# Mutants of a nanobody against a Rhizobium/Agrobacterium toxin

Target, a toxin from the Rhizobium/Agrobacterium group: MSGKSYRVTEIARLDVEDIGRYTNKTWGKRQRNDYLRALFIRFEFLAEFPYSGQKHDHIREGLFGFSEGAHVIFYRINAGGIDILRVLHQRMSLVTAPIK

Starting nanobody, numbered sequentially along the chain: QVQLQESGGGLVQPGGSLTLSCAASGYSVRYYGNGWFRQAPGKENEGVAAINAKGGYTTYADSVKGRFTISRDNAKDTVYLRMNSLKPEDTAIYYCASSRKDPSTGKREIYWGQGTQVTVSS

Predicted structure:
């Protein structure tokens, strides 16, 4: 049994790394650290209360989304918490950045 | 039996303040994630504020940041939501909730209160 209430897919991990590089380049290290901290706190919150997000069943059955800052956290619910599937900028189309 | 009971709702003028209380019975709140949610007529349930089991992290909806504060009193098994600078759009039924991962099954269990009405109107 995992000790964490959420799991991050490989693709979502890369999304978070990209966000870290962009925010560091654009606003510097402190703002990058604060933004990433807020994202990880939100992951824990969503794992504790999975139905807090908006349903996106029209994109993929069982898909939920929750906005944090300029990004949307896409996740699915499991028995113990959630799987973080993607973290995409709010202006990105899911058609051009598919969830897999 | 596990129960959550909200209190402290009511009618308040814009700019006013209220503090909601959520009394838990049948368990100790310190071992659970705790949150406040609200539902306005015709709208989906919205997460307002949450505090994790260890108390190291709180989070708020953008619409309430700087105005609302979640806290808890572990000795009284009570979770609070202090609401300042209230606006008409804060009008809703407010629910408290507690969440834990059952260590024996791995399944997440969420307990909900019955709700308390907050109305912000002139």
């Amino acid at each position: 049994m995992s000790g964490k209430s959420y799991r991050v897919t490989e693709i979502a991990r890369l999304d978070v790394e990209d966000i870290g590089r962009y925010t560091n380049k654009t606003w510097g290290k402190r703002q990058r650290n604060d933004y990433l901290r807020a994202l990880f706190i939100r992951f824990e919150f969503l794992a504790e209360f999975p139905y807090s997000g908006q349903k996106h069943d029209h994109i993929r059955e069982g898909l939920f989304g929750f906005s944090e800052g300029a990004h949307v956290i896409f996740y699915r619910i499991n028995a113990g918490g959630i799987d973080i599937l993607r973290v995409l900028h709010q202006r990105m189309s899911l058609v051009t950045a598919p969830i897999k | 039996q596990v129960q959550l009971q909200e209190s402290g709702g009511g009618l308040v003028q814009p700019g006013g303040s209220l503090t909601l209380s959520c009394a838990a019975s049948g368990y100790s709140v310190r071992y659970y994630g705790n949150g406040w949610f609200r539902q306005a007529p015709g709208k989906e349930n919205e997460g307002v504020a949450a505090i994790n089991a260890k108390g190291g992290y709180t989070t708020y909806a953008d619409s309430v940041k700087g105005r609302f504060t979640i806290s808890r009193d572990n000795a009284k098994d009570t979770v609070y939501l202090r609401m300042n600078s209230l606006k008409p759009e804060d009008t809703a039924i407010y629910y408290c909730a507690s969440s834990r991962k059952d260590p024996s099954t791995g399944k997440r269990e969420i307990y909900w209160g019955q709700g308390t009405q907050v109305t912000v109107s002139s």

All structures and binding changes described here were computed predictions, not experimental observations.

## 1. Lys101His

The starting nanobody was the first template, the design against which mutants were compared. Its Lys101, in CDR3, grazed target Lys4 and Gly80. With Lys101His, predicted binding weakened. No reliable pose emerged, and the faint original contacts did not explain the loss.

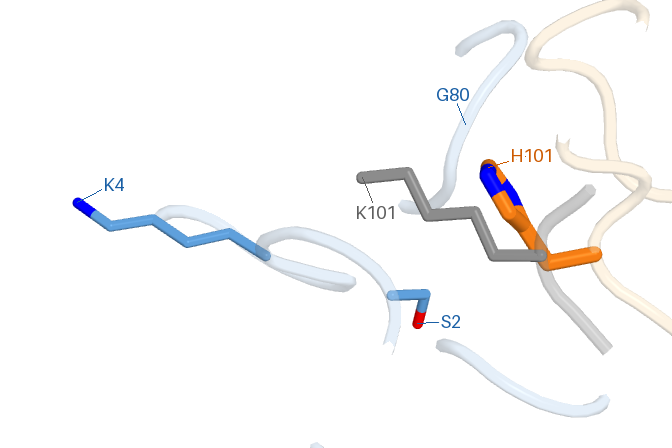
Lys101His near target Ser2, Lys4 and Gly80, with the old side chain gray, the new one orange and target residues blue. In every panel, a dashed line is a polar contact in that particular model; only those that persist from model to model count as bonds in the text.

## 2. Ala97Leu

Ala97, in CDR3, packed against target Phe49. With Ala97Leu, the predicted binder ranked far below the template. The complex could not be modelled with confidence. Leucine kept the nonpolar character but probably took up room that the phenyl ring needed.

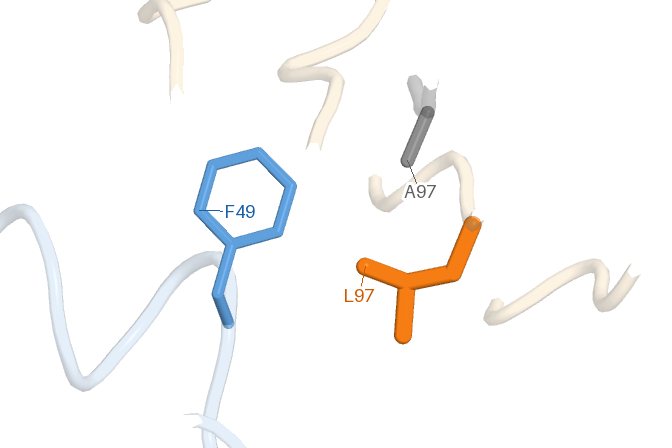
Ala97Leu beside target Phe49.

## 3. Gly55Arg

Gly55, in CDR2, had no steady contact with the target. Computed affinity rose for Gly55Arg, which became the template. The arginine just reached target Glu44, and binder Ala53 gained a backbone hydrogen bond to target Glu48. A positive charge plausibly suited this acidic side of the helix.

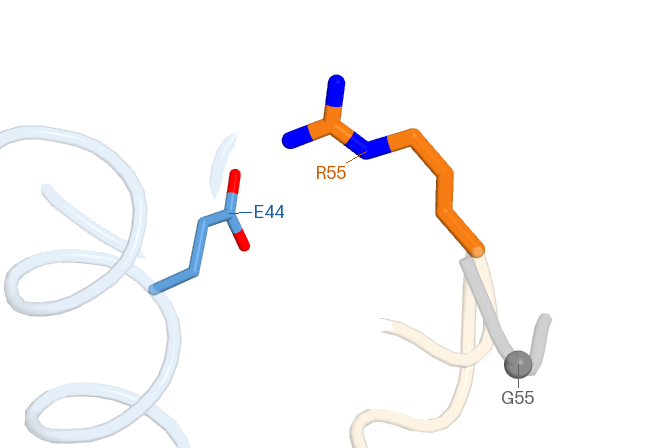
Gly55Arg near target Glu44, with the old binder laid onto the new pose.

## 4. Gly33Ala/Tyr57Trp

Gly33, in CDR1, brushed target Glu48 and Phe49, while Tyr57, in CDR2, rested on target Ile41 and Phe45. Gly33Ala/Tyr57Trp was predicted to bind about as well as the template and was not kept. Ala33 packed on Glu48 and Phe49, but Trp57 packed only on Ile41. Binder Tyr60 gained a backbone hydrogen bond to target Arg42, whereas Ala53 lost its bond and Ser99 its packing with target Glu48. Gains and losses may have cancelled.

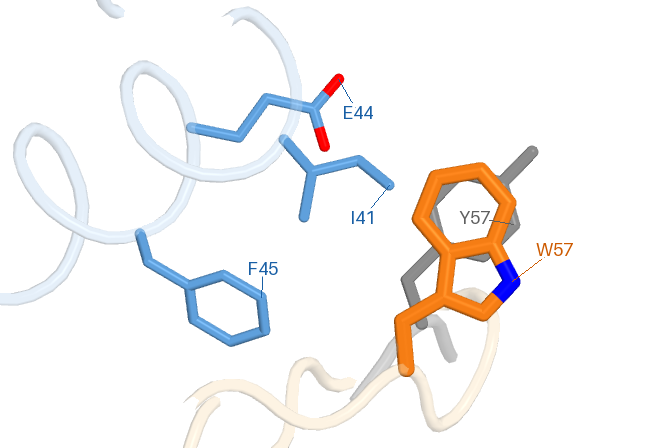
Tyr57Trp with target Ile41, Glu44 and Phe45.

## 5. Tyr57Trp/Ser98Trp

The same change at Tyr57 was paired with one at Ser98, a CDR3 residue that skimmed target Phe49. In the model, Tyr57Trp/Ser98Trp was indistinguishable from the template, which stayed. Trp57 packed on target Ile41 and Glu44, giving up Phe45, and Trp98 remained marginal. Binder Lys101 gained packing on target Gly80, and Asn52 lost it on Phe45. The larger rings seemed merely to redistribute contact.

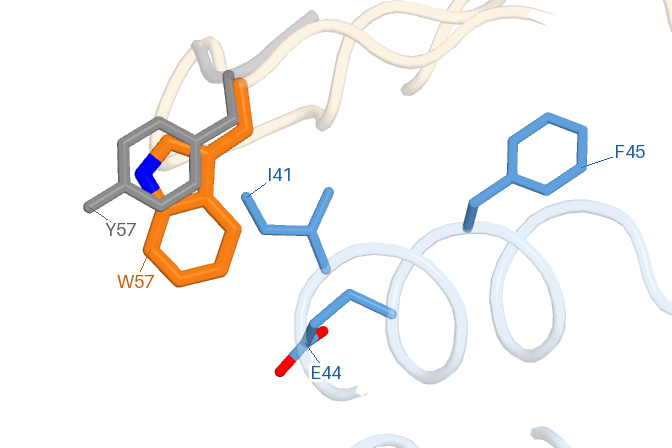
Tyr57Trp beside target Ile41, Glu44 and Phe45.

## 6. Gly33Ala

Gly33, at the edge of target Glu48 and Phe49, was next changed alone. Predicted affinity of Gly33Ala was about the same as the template's, and the change was set aside. The methyl group packed on both residues, but the loss of binder Ala53's hydrogen bond to Glu48 may have offset this.

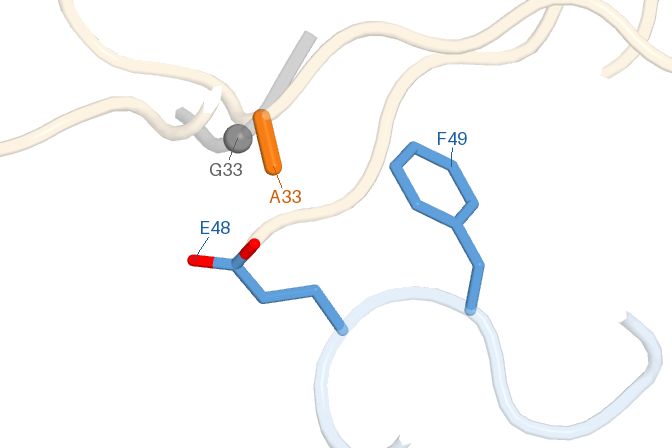
Gly33Ala beside target Glu48 and Phe49.

## 7. Gly33Glu

Gly33Glu placed an acid at the same position, facing target Glu48 and Phe49. The modelled hold on the target became much looser. No dependable pose was found. A space that accepted a methyl group was probably too tight for glutamate, whose charge would also repel Glu48.

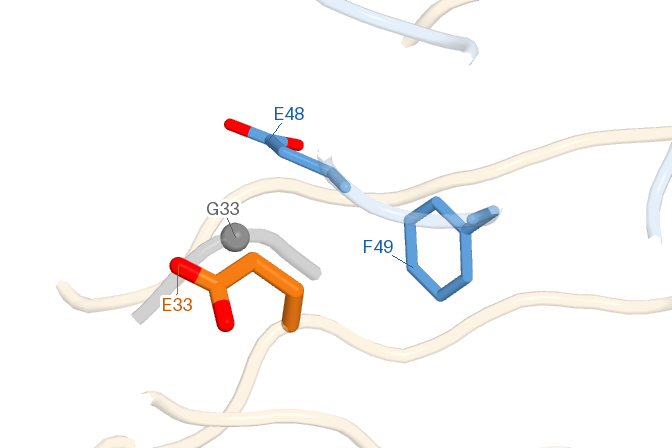
Gly33Glu beside target Glu48 and Phe49.

## 8. Gly33Ala/Thr58Ile

The alanine at Gly33 was combined with a change at Thr58, a CDR2 residue lightly touching target Phe45. With Gly33Ala/Thr58Ile, the predicted binder ranked above the template and replaced it. Ala33 again packed on target Glu48 and Phe49, this time without costing the Ala53 bond. Since Gly33Ala alone had been neutral, Ile58 probably contributed, alone or together with it. Its contact with Phe45 stayed faint and did not explain the gain.

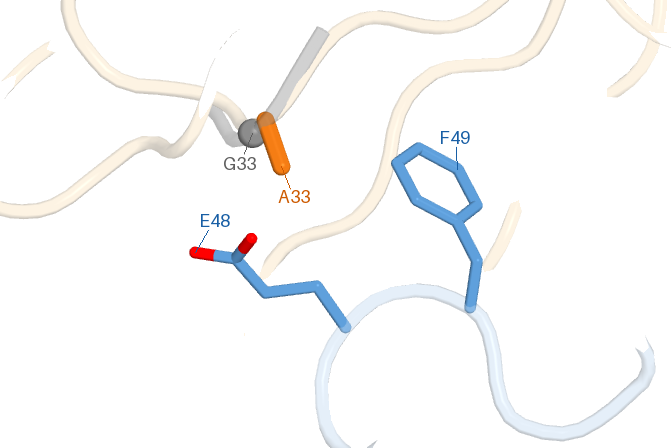
Gly33Ala with target Glu48 and Phe49.

## 9. Ala33Ile/Ala53Thr/Thr59Met/Lys107Tyr

Ala33 packed on target Glu48 and Phe49, and Ala53's backbone bonded to Glu48. Thr59, in CDR2, hydrogen-bonded to target Arg42 and packed on it and Phe45. Lys107, in CDR3, grazed target Ala79 and Gly80. Computed affinity fell sharply for this mutant. Its placement was uncertain; crowding at position 33 and removal of the Thr59 hydroxyl were plausible causes, but neither was isolated.

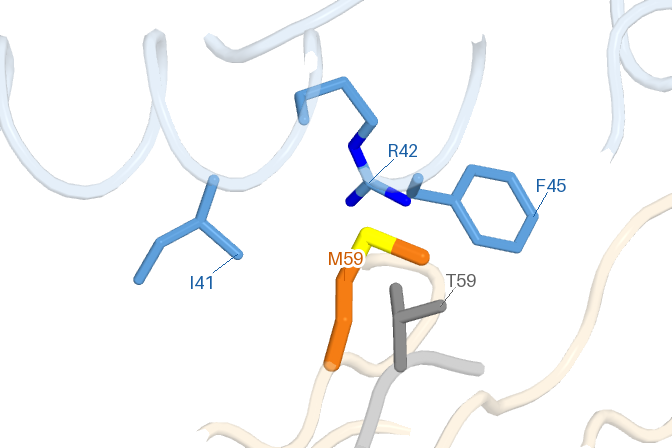
Thr59Met with target Ile41, Arg42 and Phe45.

## 10. Pro103Ser

Pro103, in CDR3, made no lasting contact with the target. Pro103Ser was predicted to be an equally good binder and was not adopted. The serine also stayed clear, suggesting that this part of the loop did not depend on proline's rigidity.

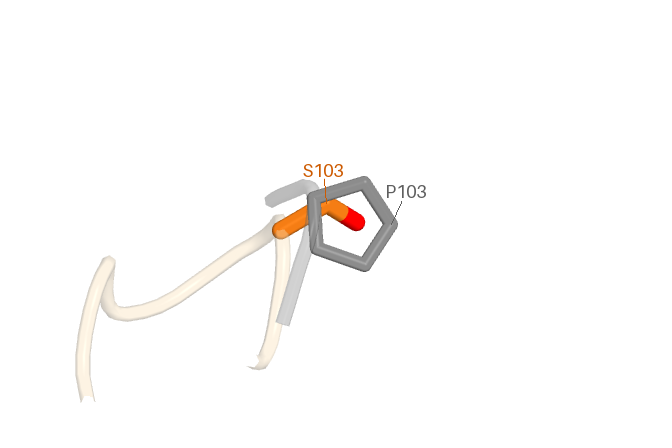
Pro103Ser, with no target residue close enough to be drawn.

## 11. Arg108Gly

Arg108, in CDR3, hydrogen-bonded to target Ser5 and the backbones of Ala47 and Gly80. It also packed on Glu48 and Gly80 and formed a backbone-to-backbone bond with Ala79. Arg108Gly was flagged as far weaker in predicted binding. Glycine only brushed target Lys4 and Ala79, and binder Lys101 traded a hydrogen bond to the Lys4 backbone for packing. The arginine had apparently anchored the loop by bridging separate target segments.

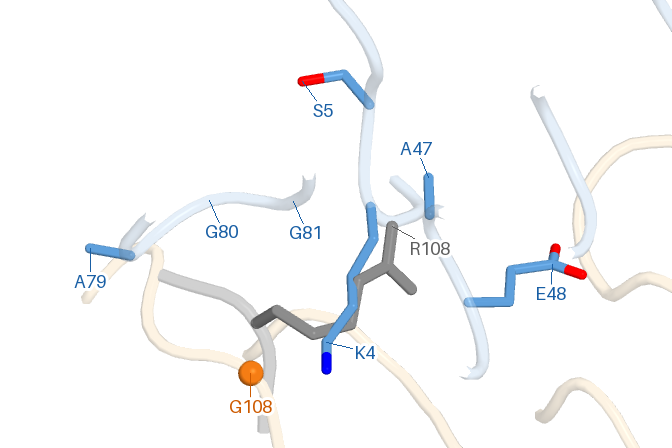
Arg108Gly with target Lys4, Ser5, Ala47, Glu48, Ala79, Gly80 and Gly81.

## 12. Ile51Pro/Tyr57Ala/Ser99Asp/Arg108Ile

Ile51, in CDR2, skimmed target Phe45, and Tyr57 packed on Ile41 and Phe45. Ser99, in CDR3, bonded to the backbone of target Glu48 and packed on Glu48 and Phe49, while Arg108 made the network just described. This mutant's predicted affinity was much lower than the template's. It yielded no credible pose. Losing the arginine may have sufficed, although an acid beside Glu48, a missing ring and a proline in a strand could each have hurt.

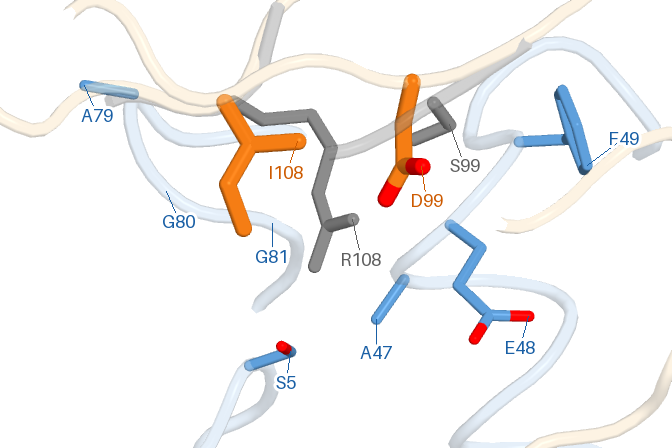
Arg108Ile and Ser99Asp laid onto the earlier design's pose, with target Ser5, Ala47, Glu48, Phe49, Ala79, Gly80 and Gly81.

## 13. Ile58Thr/Arg108Tyr

Ile58 lightly touched target Phe45, and Arg108 linked target Ser5, Ala47 and the Ala79–Gly80 loop. With Ile58Thr/Arg108Tyr, the modelled hold loosened. Thr58 had no steady contact. Tyr108 kept a hydrogen bond to Ser5 and packed on Ser5, Ala47, Glu48 and Gly81, but the bonds to the target backbone were gone. Binder Arg55 gained a salt bridge with target Glu44. Tyrosine seemed only a partial substitute for arginine, though the reversion at 58 may have shared the blame.

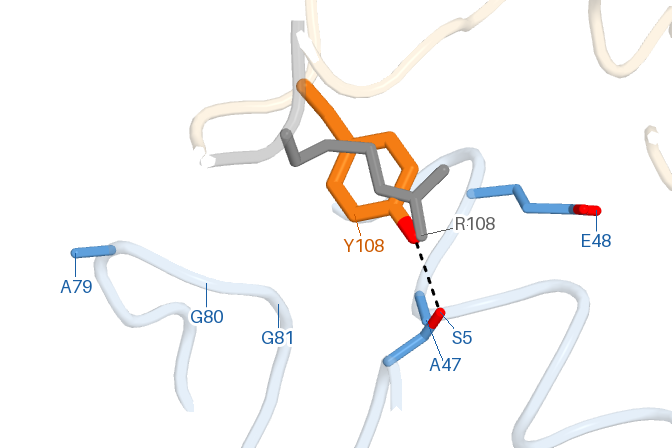
Arg108Tyr with target Ser5, Ala47, Glu48, Ala79, Gly80 and Gly81.

## 14. Asn34Thr/Gly35Ile/Ile58Phe/Ser98Leu

Asn34 and Gly35, in CDR1, and Ser98 all lay at the fringe of target Phe49, and Ile58 at the fringe of Phe45. The predicted binder ranked far below the template. The model could not settle on a pose. Isoleucine in place of Gly35 may have crowded Phe49, but the changes were not tested separately.

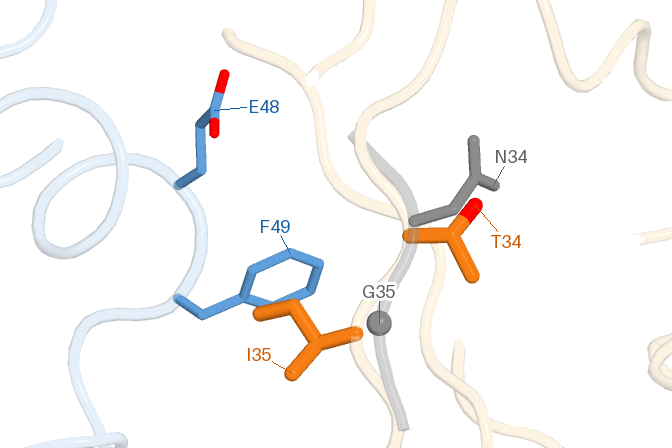
Gly35Ile and Asn34Thr laid onto the earlier design's pose, with target Glu48 and Phe49.

## 15. Tyr57Lys/Ser98Thr

Tyr57 covered target Ile41 and Phe45, and Ser98 skimmed Phe49. Computed affinity fell for Tyr57Lys/Ser98Thr. Lys57 only grazed Ile41, while Thr98 remained peripheral. Target Glu48 lost a hydrogen bond from binder Asn52 and packing from Ser99, and binder Lys101 lost its bond to the target Lys4 backbone. Binder Glu44 newly packed on target Lys55. The likeliest cause was that a flexible, charged chain covered the hydrophobic patch less well than a ring.

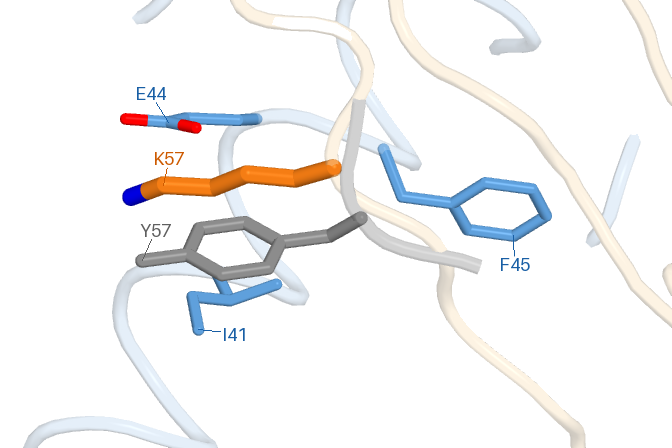
Tyr57Lys with target Ile41, Glu44 and Phe45.

## 16. Val29Ile/Tyr57Trp/Ser98Trp/Pro103Ser

Val29, in CDR1, and Pro103 had no steady target contact. Tyr57 lay on target Ile41 and Phe45, and Ser98 brushed Phe49. This mutant was predicted to be the stronger binder and became the template.

Trp57 now spanned target Ile41, Glu44, Phe45 and Glu48 and hydrogen-bonded to Glu44, while the other new residues made no lasting contact. Binder Arg55 formed a salt bridge with Glu44, Phe37 gained packing on Phe45, and Thr59 on Ile41. Ala33 lost its packing on Phe49, Asn52 its packing on Phe45, and Ala53 its bond to Glu48. The broad indole, with its hydrogen-bond donor, plausibly suited this partly nonpolar, partly acidic surface. However, mutants carrying Trp57 had been neutral on an earlier template, so no single change could be credited.

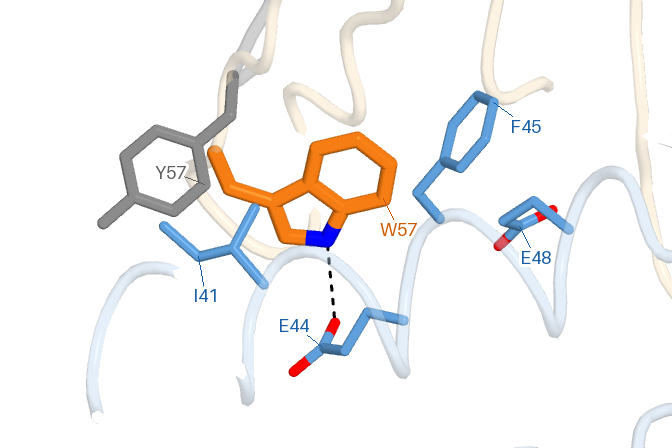
Tyr57Trp with target Ile41, Glu44, Phe45 and Glu48.

## 17. Ala33Ser/Thr59Leu

Ala33 packed on target Glu48. Thr59 packed on target Ile41, Arg42 and Phe45 and hydrogen-bonded to Arg42. Ala33Ser/Thr59Leu was flagged as weaker in predicted binding. Ser33 hydrogen-bonded to Glu48, while Leu59 kept Ile41 and Phe45 but lost Arg42. Hydrogen bonds also disappeared from binder Tyr60 to Arg42, Ser99 to the Glu48 side chain, and Gly106 to target Gly80. Losing the polar hold on Arg42 may have outweighed the new bond, though neither change was isolated.

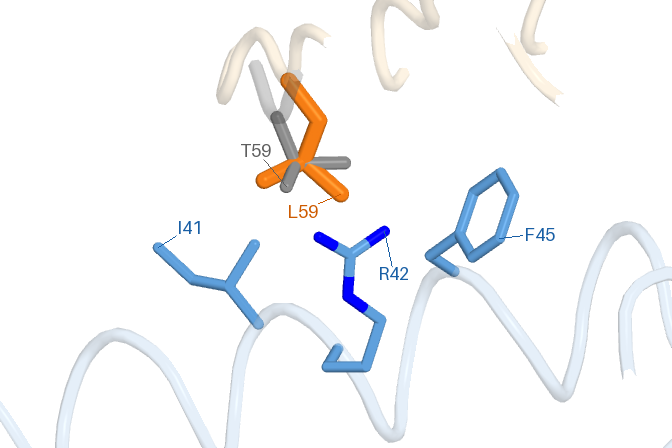
Thr59Leu with target Ile41, Arg42 and Phe45.

## 18. Gly35Leu/Gly106Arg

Gly35 lay just within reach of target Phe49, and Gly106, in CDR3, made a backbone-to-backbone hydrogen bond with target Gly80. Predicted affinity of Gly35Leu/Gly106Arg was far lower than the template's. No trustworthy complex was obtained. Leucine may have obstructed Phe49, or arginine may have disfavored a loop shape that glycine allowed.

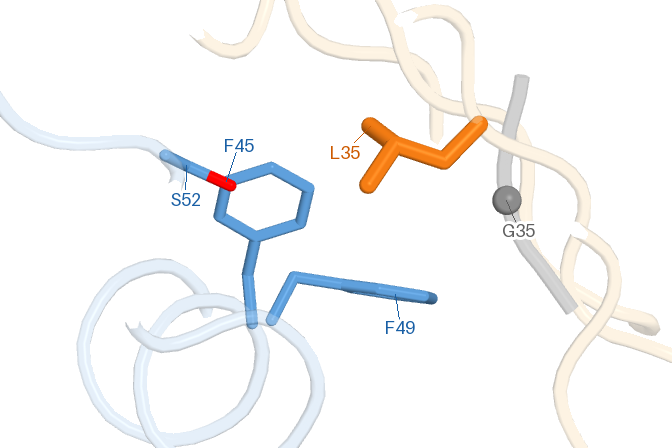
Gly35Leu with target Phe45, Phe49 and Ser52.

## 19. Trp57Arg/Ser99Gly

Trp57 covered the target helix from Ile41 to Glu48. Ser99 bonded to the backbone and side chain of target Glu48 and packed on Glu48 and Phe49. With Trp57Arg/Ser99Gly, the modelled hold became much looser. The pose was unresolved. Removing both the ring and the hydroxyl probably cost more than any attraction between arginine and the nearby glutamates could repay.

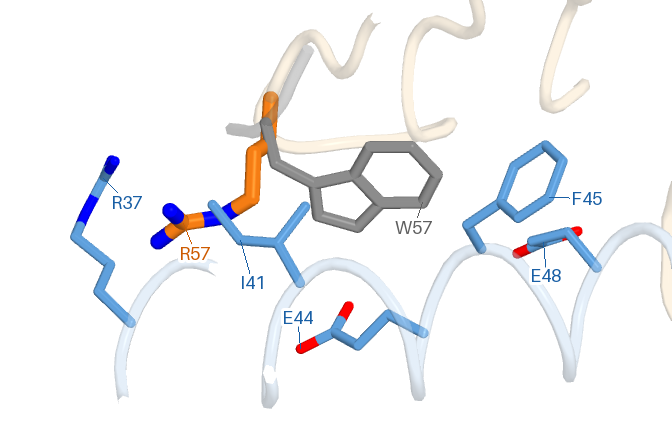
Trp57Arg laid onto the earlier design's pose, with target Arg37, Ile41, Glu44, Phe45 and Glu48.

## What the predictions favored

The best design was mutant 16, carrying Val29Ile/Gly33Ala/Gly55Arg/Tyr57Trp/Thr58Ile/Ser98Trp/Pro103Ser. Its predicted binding was far better than that of the starting nanobody, and its interface was modelled with confidence.

Final sequence: QVQLQESGGGLVQPGGSLTLSCAASGYSIRYYANGWFRQAPGKENEGVAAINAKRGWITYADSVKGRFTISRDNAKDTVYLRMNSLKPEDTAIYYCAWSRKDSSTGKREIYWGQGTQVTVSS

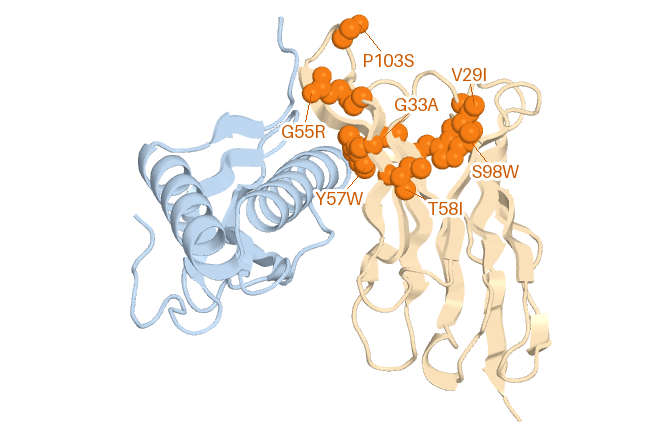
The final complex, with the target pale blue, the binder pale orange and side chains that differ from the start as orange spheres.

The predictions favored a binder that enclosed target Phe45 and Phe49 with nonpolar residues: framework Phe37, Ala50 in CDR2, and Ala97 and Ile110 in CDR3. Along the target helix, they favored an aromatic ring at binder position 57 and arginine at 55, facing Glu44. Polar contacts completed the site, with binder Thr59 and the Tyr60 backbone holding target Arg42, and Asn52 and Ser99 bonding to target Glu48. Binder Arg108 was the best-supported anchor, reaching target Ser5, Ala47 and the Ala79–Gly80 loop and forming a salt bridge with Glu48.

The clearest things to avoid were removing that arginine, enlarging Ala97 to leucine and placing glutamate at 33, where glycine or alanine fitted. Combined changes also argued, less conclusively, against bulk at Gly35 or Gly106, a basic chain at 57 and loss of the hydroxyl at 59 or 99.